# Substitutions in an antibody Fv directed at beta-phosphoglucomutase

The target was beta-phosphoglucomutase from Streptococcus.

Target sequence: MKGFLFDLDGVIADTASYHFAAWQKLVASHFQKSLPNKLEEATKGVSREDSLKVILNYLNISVTEDEFQKLLDEKISYTLLLWRD

Starting Fv, numbered sequentially along each chain: VH: EVQLQESGPSLVKPSQTLSLTCSVTGDTIKIYEVSWIRKFPGNKLEYMGYIFFGGKTYYHPSLKSRISITRDTSKNQYYLQLNSVTTEDTATYYCASHNEGVWGAGTTVTVSS VL: DIVLTQSPATLSVTPGDSVSLSCRASQSVIVLLHWYQQKSHESPRLLIKYADVLMSGIPSRFSGSGSGTDFTLSINSVETEDFGMYFCQQSKKDPLTFGGGTKLEIK

Predicted structure:
Amino acid sequence: MKGFLFDLDGVIADTASYHFAAWQKLVASHFQKSLPNKLEEATKGVSREDSLKVILNYLNISVTEDEFQKLLDEKISYTLLLWRD
Amino acid sequence: EVQLQESGPSLVKPSQTLSLTCSVTGDTIKIYEVSWIRKFPGNKLEYMGYIFFGGKTYYHPSLKSRISITRDTSKNQYYLQLNSVTTEDTATYYCASHNEGVWGAGTTVTVSS
Amino acid sequence: DIVLTQSPATLSVTPGDSVSLSCRASQSVIVLLHWYQQKSHESPRLLIKYADVLMSGIPSRFSGSGSGTDFTLSINSVETEDFGMYFCQQSKKDPLTFGGGTKLEIK
Repeated sequence: MKGFLFDLDGVIADTASYHFAAWQKLVASHFQKSLPNKLEEATKGVSREDSLKVILNYLNISVTEDEFQKLLDEKISYTLLLWRD
Repeated sequence: EVQLQESGPSLVKPSQTLSLTCSVTGDTIKIYEVSWIRKFPGNKLEYMGYIFFGGKTYYHPSLKSRISITRDTSKNQYYLQLNSVTTEDTATYYCASHNEGVWGAGTTVTVSS
Repeated sequence: DIVLTQSPATLSVTPGDSVSLSCRASQSVIVLLHWYQQKSHESPRLLIKYADVLMSGIPSRFSGSGSGTDFTLSINSVETEDFGMYFCQQSKKDPLTFGGGTKLEIK
């Protein structure tokens, strides 16, 4: 799902690009794999859970249920970090 | 490797409940979701629904009022329940893992008086 | 519902020919389109996921292409073991749907 953040100027920021960049960083950090840009549209307006399902399946990555939840939580942190920059 | 195998009755009477079990063996940690698909006479395939990590389910809208998909992760078993069956539910039923690209052998269920 | 239309319904070829099977979606599925093979008396087998990702253990003569509404499964130099049914399936929008299939048969 596309999210919006207000900055100090009151301008609504499109968070969709931050969300996908966060997925790319998370995948590179945890699995040393590259998430191609062509999947960005498939994750727009999609829940974190459904997005991660597509990403892991596309990249042939297997995780436990606990690891899946940990990745969902860590993705939020990556999104916030990228937004600060 | 992952293997899936369906089991259950081959004949069910109209208005009864069809119950099938999918047993998963091998490298079961690779299973993100188990889907149920059926193939009707005439080779039409229908995606009935799935169950994913955490127990989240999806059901085909035409079946939503009478379908249930559940699991027992300690047994690596997944279950299909289809209530109030009619002769139109006669099909070969498969369980499958999309992320592994593996389907069970299928089990043919006839709904007949 | 997203309707997947596969063409042709039947494709008759001689081993060694190269072929293309078409799948058209009634609305965009982006790249969330997958290809299955089903030989006689066997279960379906996933060949290609996400339009162009070849599954492990599938011969390299198989390839997929397309995005949006138009997708192609290509088999370079068909072998006798390739004859059977081919189905496309979309995972973009509920309900998940299959195409009607293309039968690849020996000429």

All structures and changes in binding were computed predictions, not measurements.

(1) The first step put valine in place of heavy-chain Phe53, in CDR-H2, and came out far behind the starting design in the prediction. The phenylalanine had rested against target Thr64, Glu65 and Phe68, whereas the variant could not be placed reliably. A short, branched side chain probably could not cover the same surface.

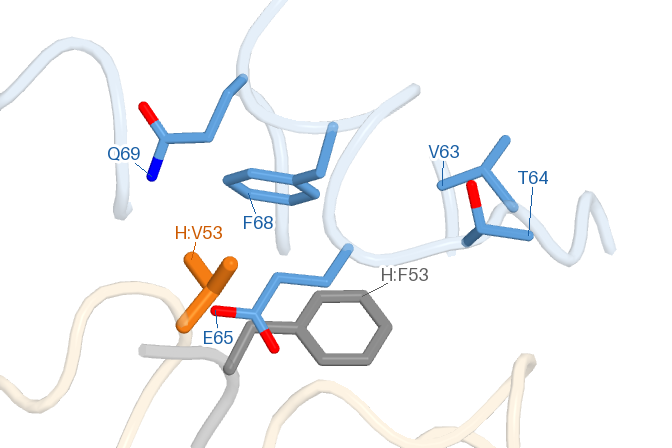
Valine (orange) in place of heavy-chain Phe53 (gray), with target residues including Thr64, Glu65 and Phe68 (blue). In every panel, a dashed line is a polar contact in that particular model; the discussion ignores those that don't recur across predictions.

(2) With tyrosine in place of light-chain Lys49, a framework residue, predicted affinity was far lower. The lysine had donated hydrogen bonds to target Asn57, including its backbone, and to Asn60. No dependable binding geometry emerged for tyrosine, whose rigid ring may have been a poor substitute for a flexible amine.

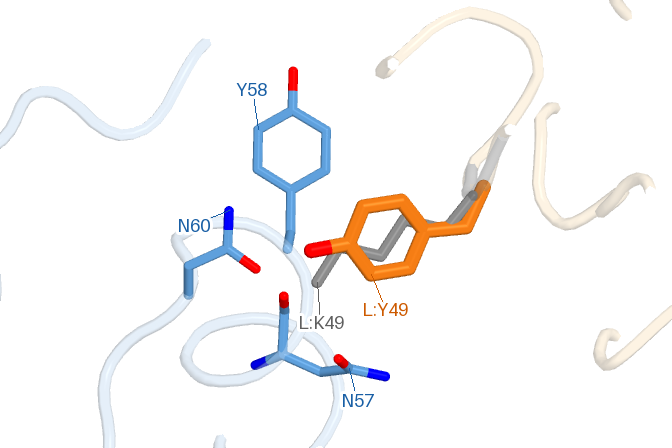
Tyrosine in place of light-chain Lys49, overlaid on the earlier pose near target Asn57, Tyr58 and Asn60.

(3) Tryptophan in place of heavy-chain Tyr32, in CDR-H1, left predicted affinity about level and was not kept. The larger ring retained contact with target Leu56, added Lys53, Asn57 and Val63, and bonded to the backbone of Val63 instead of Ile61. Light-chain Lys49 and Tyr50 lost hydrogen bonds to target Asn57, perhaps cancelling the gain.

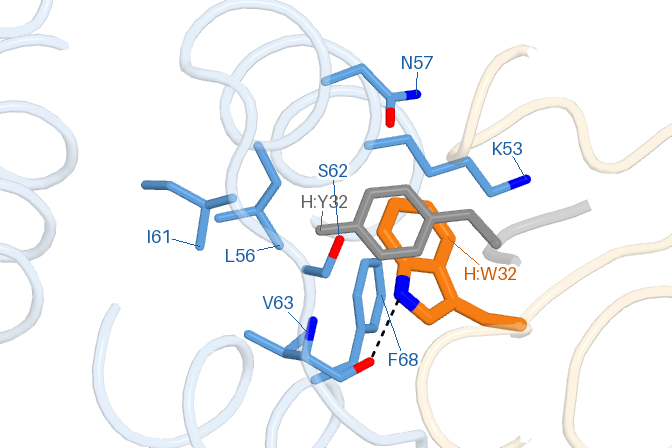
Tryptophan in place of heavy-chain Tyr32, with target Lys53, Leu56, Asn57, Ile61 and Val63.

(4) Arginine in place of heavy-chain Lys30, also in CDR-H1, made little difference to the prediction, and lysine stayed. Both lay against target Ser62. Arginine added a hydrogen bond there, possibly offset by the loss of one between light-chain Lys49 and target Asn57.

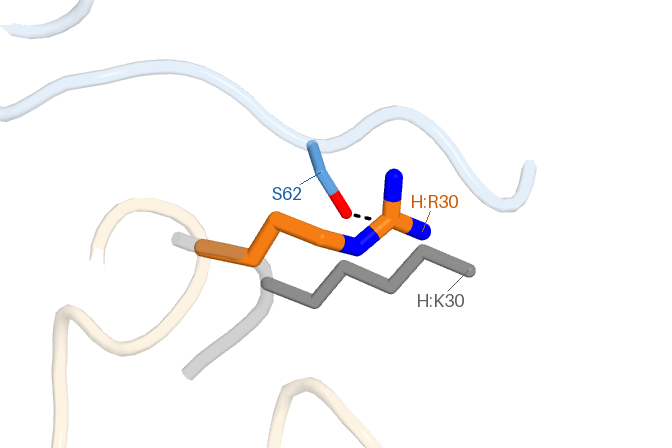
Arginine in place of heavy-chain Lys30, beside target Ser62.

(5) Tyrosine in place of light-chain Leu96, in CDR-L3, came out ahead in the prediction. Leucine had made no consistent contact, but tyrosine hydrogen-bonded to target Lys53, already the salt-bridge partner of heavy-chain Glu33. Its reach and hydroxyl probably suited that charged site, and this variant became the best design so far.

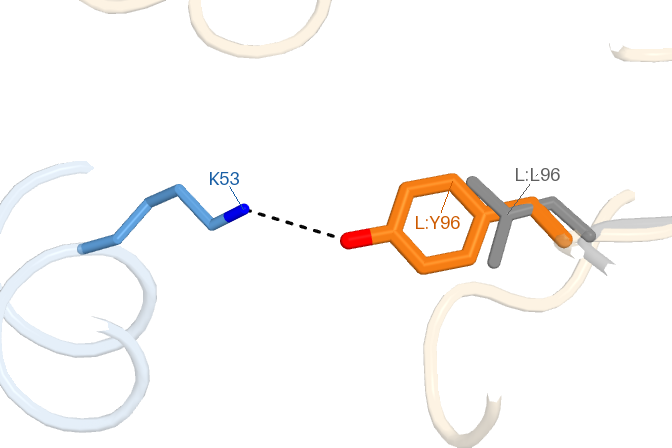
Tyrosine in place of light-chain Leu96, beside target Lys53.

(6) This step combined leucine in place of heavy-chain Lys30, glutamine in place of heavy-chain Tyr50 (CDR-H2) and glutamate in place of light-chain Asp52 (CDR-L2). Predicted affinity was far lower than for the best design so far, and the set was discarded. Leucine still touched target Ser62, glutamate preserved the salt bridge to target Lys38, and glutamine hydrogen-bonded to target Lys53, which tyrosine had only grazed. Heavy-chain Tyr58 gained a bond to target Asp50, while heavy-chain Phe53 lost contact with target Thr64. These modest changes did not explain so large a decline.

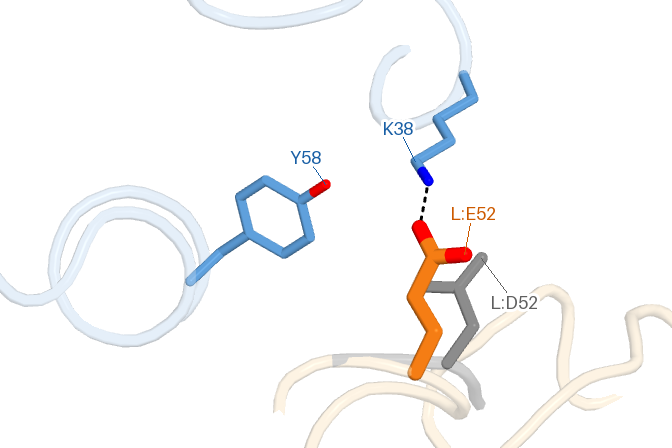
Glutamate in place of light-chain Asp52, with target Lys38 and Tyr58.

(7) Phenylalanine in place of heavy-chain Tyr32, leucine in place of light-chain Lys49 and phenylalanine in place of light-chain Tyr50 (CDR-L2) together fell far behind in the prediction. The original side chains had hydrogen-bonded to the target at the Ile61 backbone, at Asn60 and the Asn57 backbone, and at Asn57, respectively. Their nonpolar replacements could not do so, which may explain why no credible complex was obtained. No single substitution could be blamed, and none was kept.

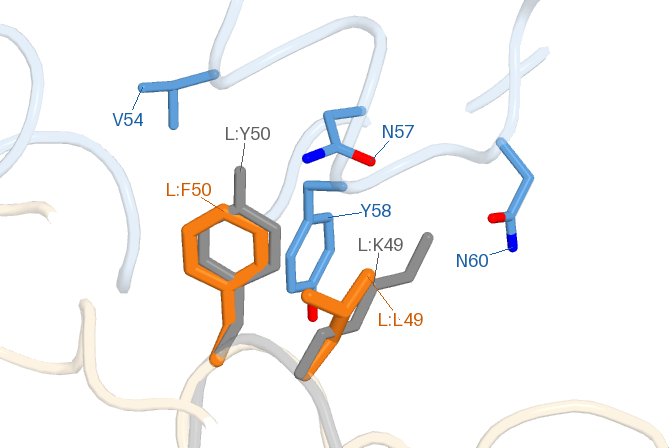
Phenylalanine and leucine in place of light-chain Tyr50 and Lys49, overlaid on the earlier pose near target Val54, Asn57, Tyr58 and Asn60.

(8) With asparagine in place of heavy-chain Phe53, predicted affinity was lower. The ring had spanned target Thr64, Glu65 and Phe68, but asparagine reached only Glu65. As with valine, the result suggested a need for a broad hydrophobic face, and phenylalanine remained.

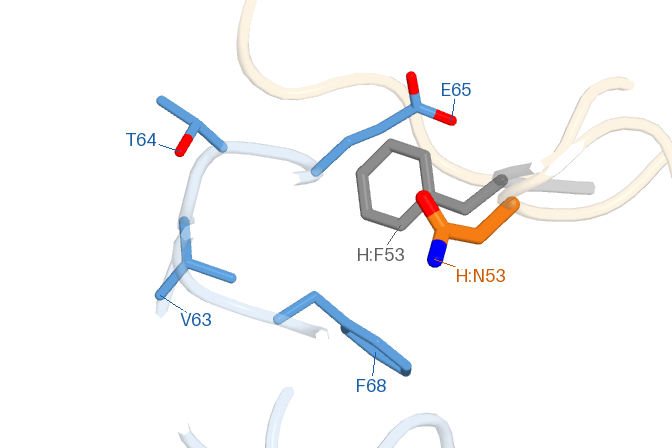
Asparagine in place of heavy-chain Phe53, with target Val63, Thr64, Glu65 and Phe68.

(9) Threonine in place of light-chain Tyr50 came out behind in the prediction and was dropped. Tyrosine had covered target Val54, Asn57 and Tyr58 and hydrogen-bonded to Asn57, whereas the smaller threonine met only Tyr58. New packing of light-chain Lys49 against target Asn57 apparently did not compensate.

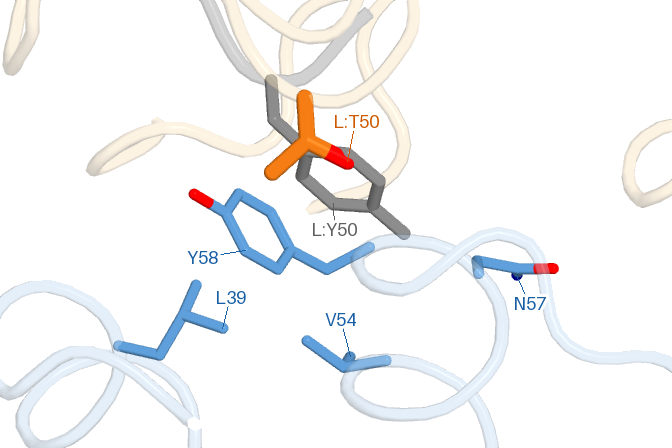
Threonine in place of light-chain Tyr50, with target Leu39, Val54, Asn57 and Tyr58.

(10) The heavy chain next received glutamine in place of Tyr32 and, in CDR-H3, proline in place of Glu100 and asparagine in place of Gly101. Predicted affinity was higher, and all three were carried forward. Glutamine only brushed the target, giving up tyrosine's packing against Leu56 and Val63 and its bond to the Ile61 backbone. Position 100 stayed in marginal contact with target Ser62, and position 101 still had no stable partner. However, the unchanged heavy-chain Asn99 now lay against target Asn57 and bonded to the backbone of Leu56 and Ile61. The benefit may therefore have come from a repositioned loop, though it could not be assigned to one substitution.

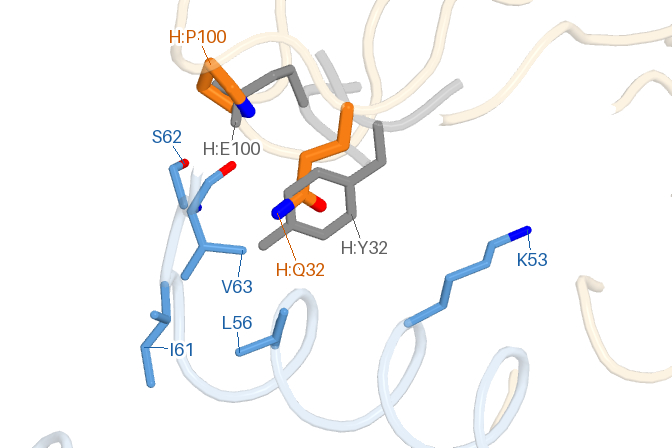
Glutamine and proline in place of heavy-chain Tyr32 and Glu100, with target Leu56, Ile61, Ser62 and Val63.

(11) Phenylalanine in place of heavy-chain His98, in CDR-H3, moved ahead of the best design so far in the prediction and was retained. Histidine had scarcely reached target Asn57, while phenylalanine packed against it. Heavy-chain Gln32 also gained contact with target Ser62 and a bond to the Val63 backbone, and heavy-chain Asn99 met target Asn60. The larger, less polar ring plausibly helped seat both loops.

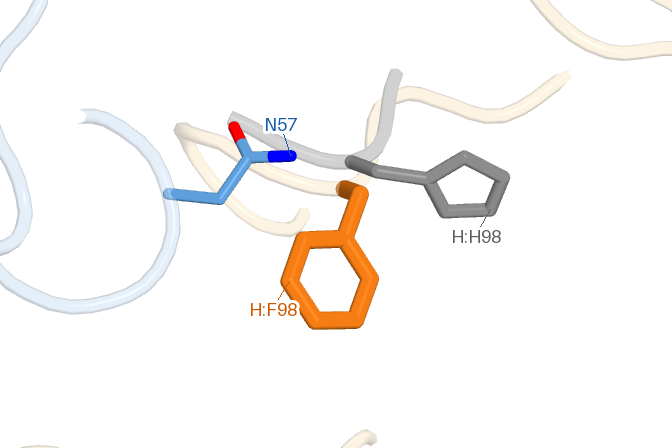
Phenylalanine in place of heavy-chain His98, beside target Asn57.

(12) Phenylalanine in place of light-chain Tyr50, now tried alone, left predicted affinity essentially unchanged, so tyrosine stayed. The ring still covered target Val54, Asn57 and Tyr58, and also reached Leu39. Tyrosine's hydrogen bond to Asn57 was already absent by this stage, and the contrast with threonine suggested that the ring mattered more than the hydroxyl.

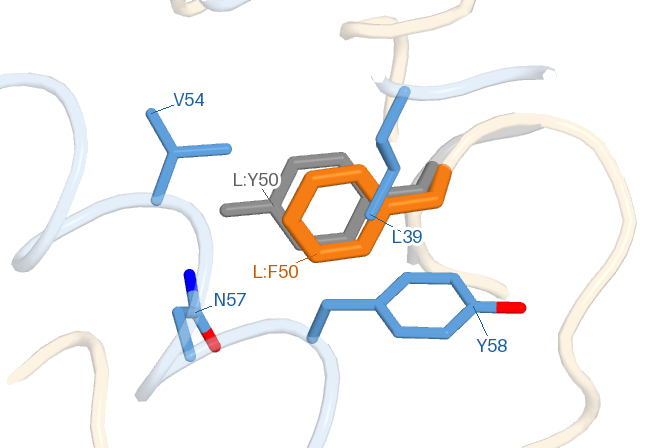
Phenylalanine in place of light-chain Tyr50, with target Leu39, Val54, Asn57 and Tyr58.

(13) Serine was put in place of heavy-chain Lys56 (CDR-H2) and of light-chain Tyr50 and Val53 (CDR-L2). The variant came out far behind in the prediction and was set aside. Position 56 lost its salt bridge to target Glu49, position 50 kept only target Tyr58, and position 53 no longer reached that residue. Heavy-chain contacts with target Ser62, Val63 and Glu65 were also lost, while the light chain gained packing against target Lys38 and Asn60. The small serines probably left too much surface unsupported, but their separate effects were unresolved.

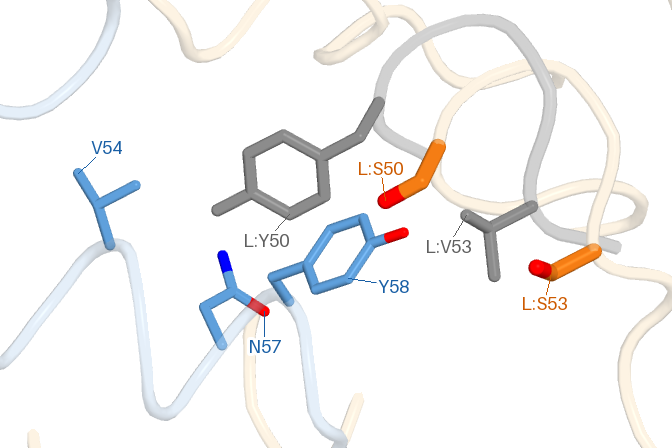
Serine in place of light-chain Tyr50 and Val53, with target Val54, Asn57 and Tyr58.

(14) Aspartate in place of heavy-chain Asn99 gave far lower predicted affinity and was rejected. Asparagine had bonded to the target backbone at Leu56 and Ile61; the variant sat differently, with aspartate against target Lys33 and Ser34 and bonded to the latter's backbone. A likely reason was that an amide can donate hydrogen bonds to backbone carbonyls, whereas a carboxylate cannot.

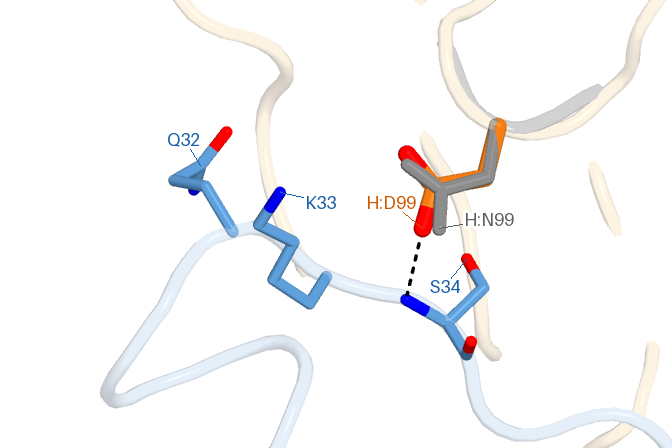
Aspartate in place of heavy-chain Asn99, with the earlier binder overlaid on the new pose near target Gln32, Lys33 and Ser34.

(15) Arginine in place of heavy-chain Gly54, in CDR-H2, finished roughly even in the prediction and was not adopted. Glycine's backbone bond to target Glu65 gave way to packing against Glu65 and Phe68, a hydrogen bond to Gln69 and a salt bridge to Glu49. Meanwhile heavy-chain Lys56 switched from target Glu49 to Asp50, and heavy-chain Phe53 lost target Val63, so gains and losses seemed to balance.

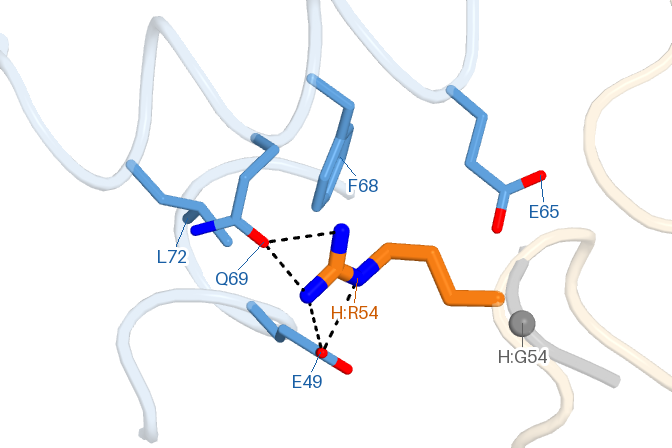
Arginine in place of heavy-chain Gly54, with target Glu49, Glu65, Phe68 and Gln69.

The best design overall was that of step 11, with predicted affinity far higher than at the start and a confidently modelled interface. It carried light-chain Tyr96 and heavy-chain Gln32, Phe98, Pro100 and Asn101.

Final sequence: VH: EVQLQESGPSLVKPSQTLSLTCSVTGDTIKIQEVSWIRKFPGNKLEYMGYIFFGGKTYYHPSLKSRISITRDTSKNQYYLQLNSVTTEDTATYYCASFNPNVWGAGTTVTVSS VL: DIVLTQSPATLSVTPGDSVSLSCRASQSVIVLLHWYQQKSHESPRLLIKYADVLMSGIPSRFSGSGSGTDFTLSINSVETEDFGMYFCQQSKKDPYTFGGGTKLEIK

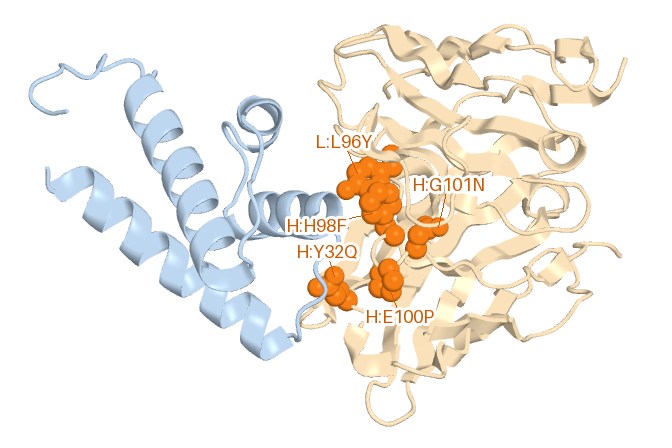
The final complex, with the target pale blue, the binder pale orange and the substituted side chains as orange spheres.

Taken together, the predictions favored aromatic side chains against the target's helices: heavy-chain Phe53 over target Glu65 and Phe68, heavy-chain Phe98 against target Asn57, and tyrosine or phenylalanine at light-chain position 50 over target Val54, Asn57 and Tyr58. They also favored hydrogen-bond donors, notably heavy-chain Asn99 and light-chain Lys49, facing the target backbone between Leu56 and Ile61. Tyrosine was preferred to leucine at light-chain position 96, although in the final model the hydrogen bond to target Lys53 came from heavy-chain Tyr50. Salt bridges persisted from heavy-chain Glu33, Lys56 and Arg71 and light-chain Asp52 to target Lys53, Glu49, Glu65 and Lys38, respectively, but none of these binder residues was substituted alone.

The predictions disfavored small replacements for heavy-chain Phe53 or light-chain Tyr50, tyrosine at light-chain position 49, and a negative charge at heavy-chain position 99. Larger side chains at heavy-chain positions 30, 32 and 54 added contacts while others were lost, and brought no predicted advantage.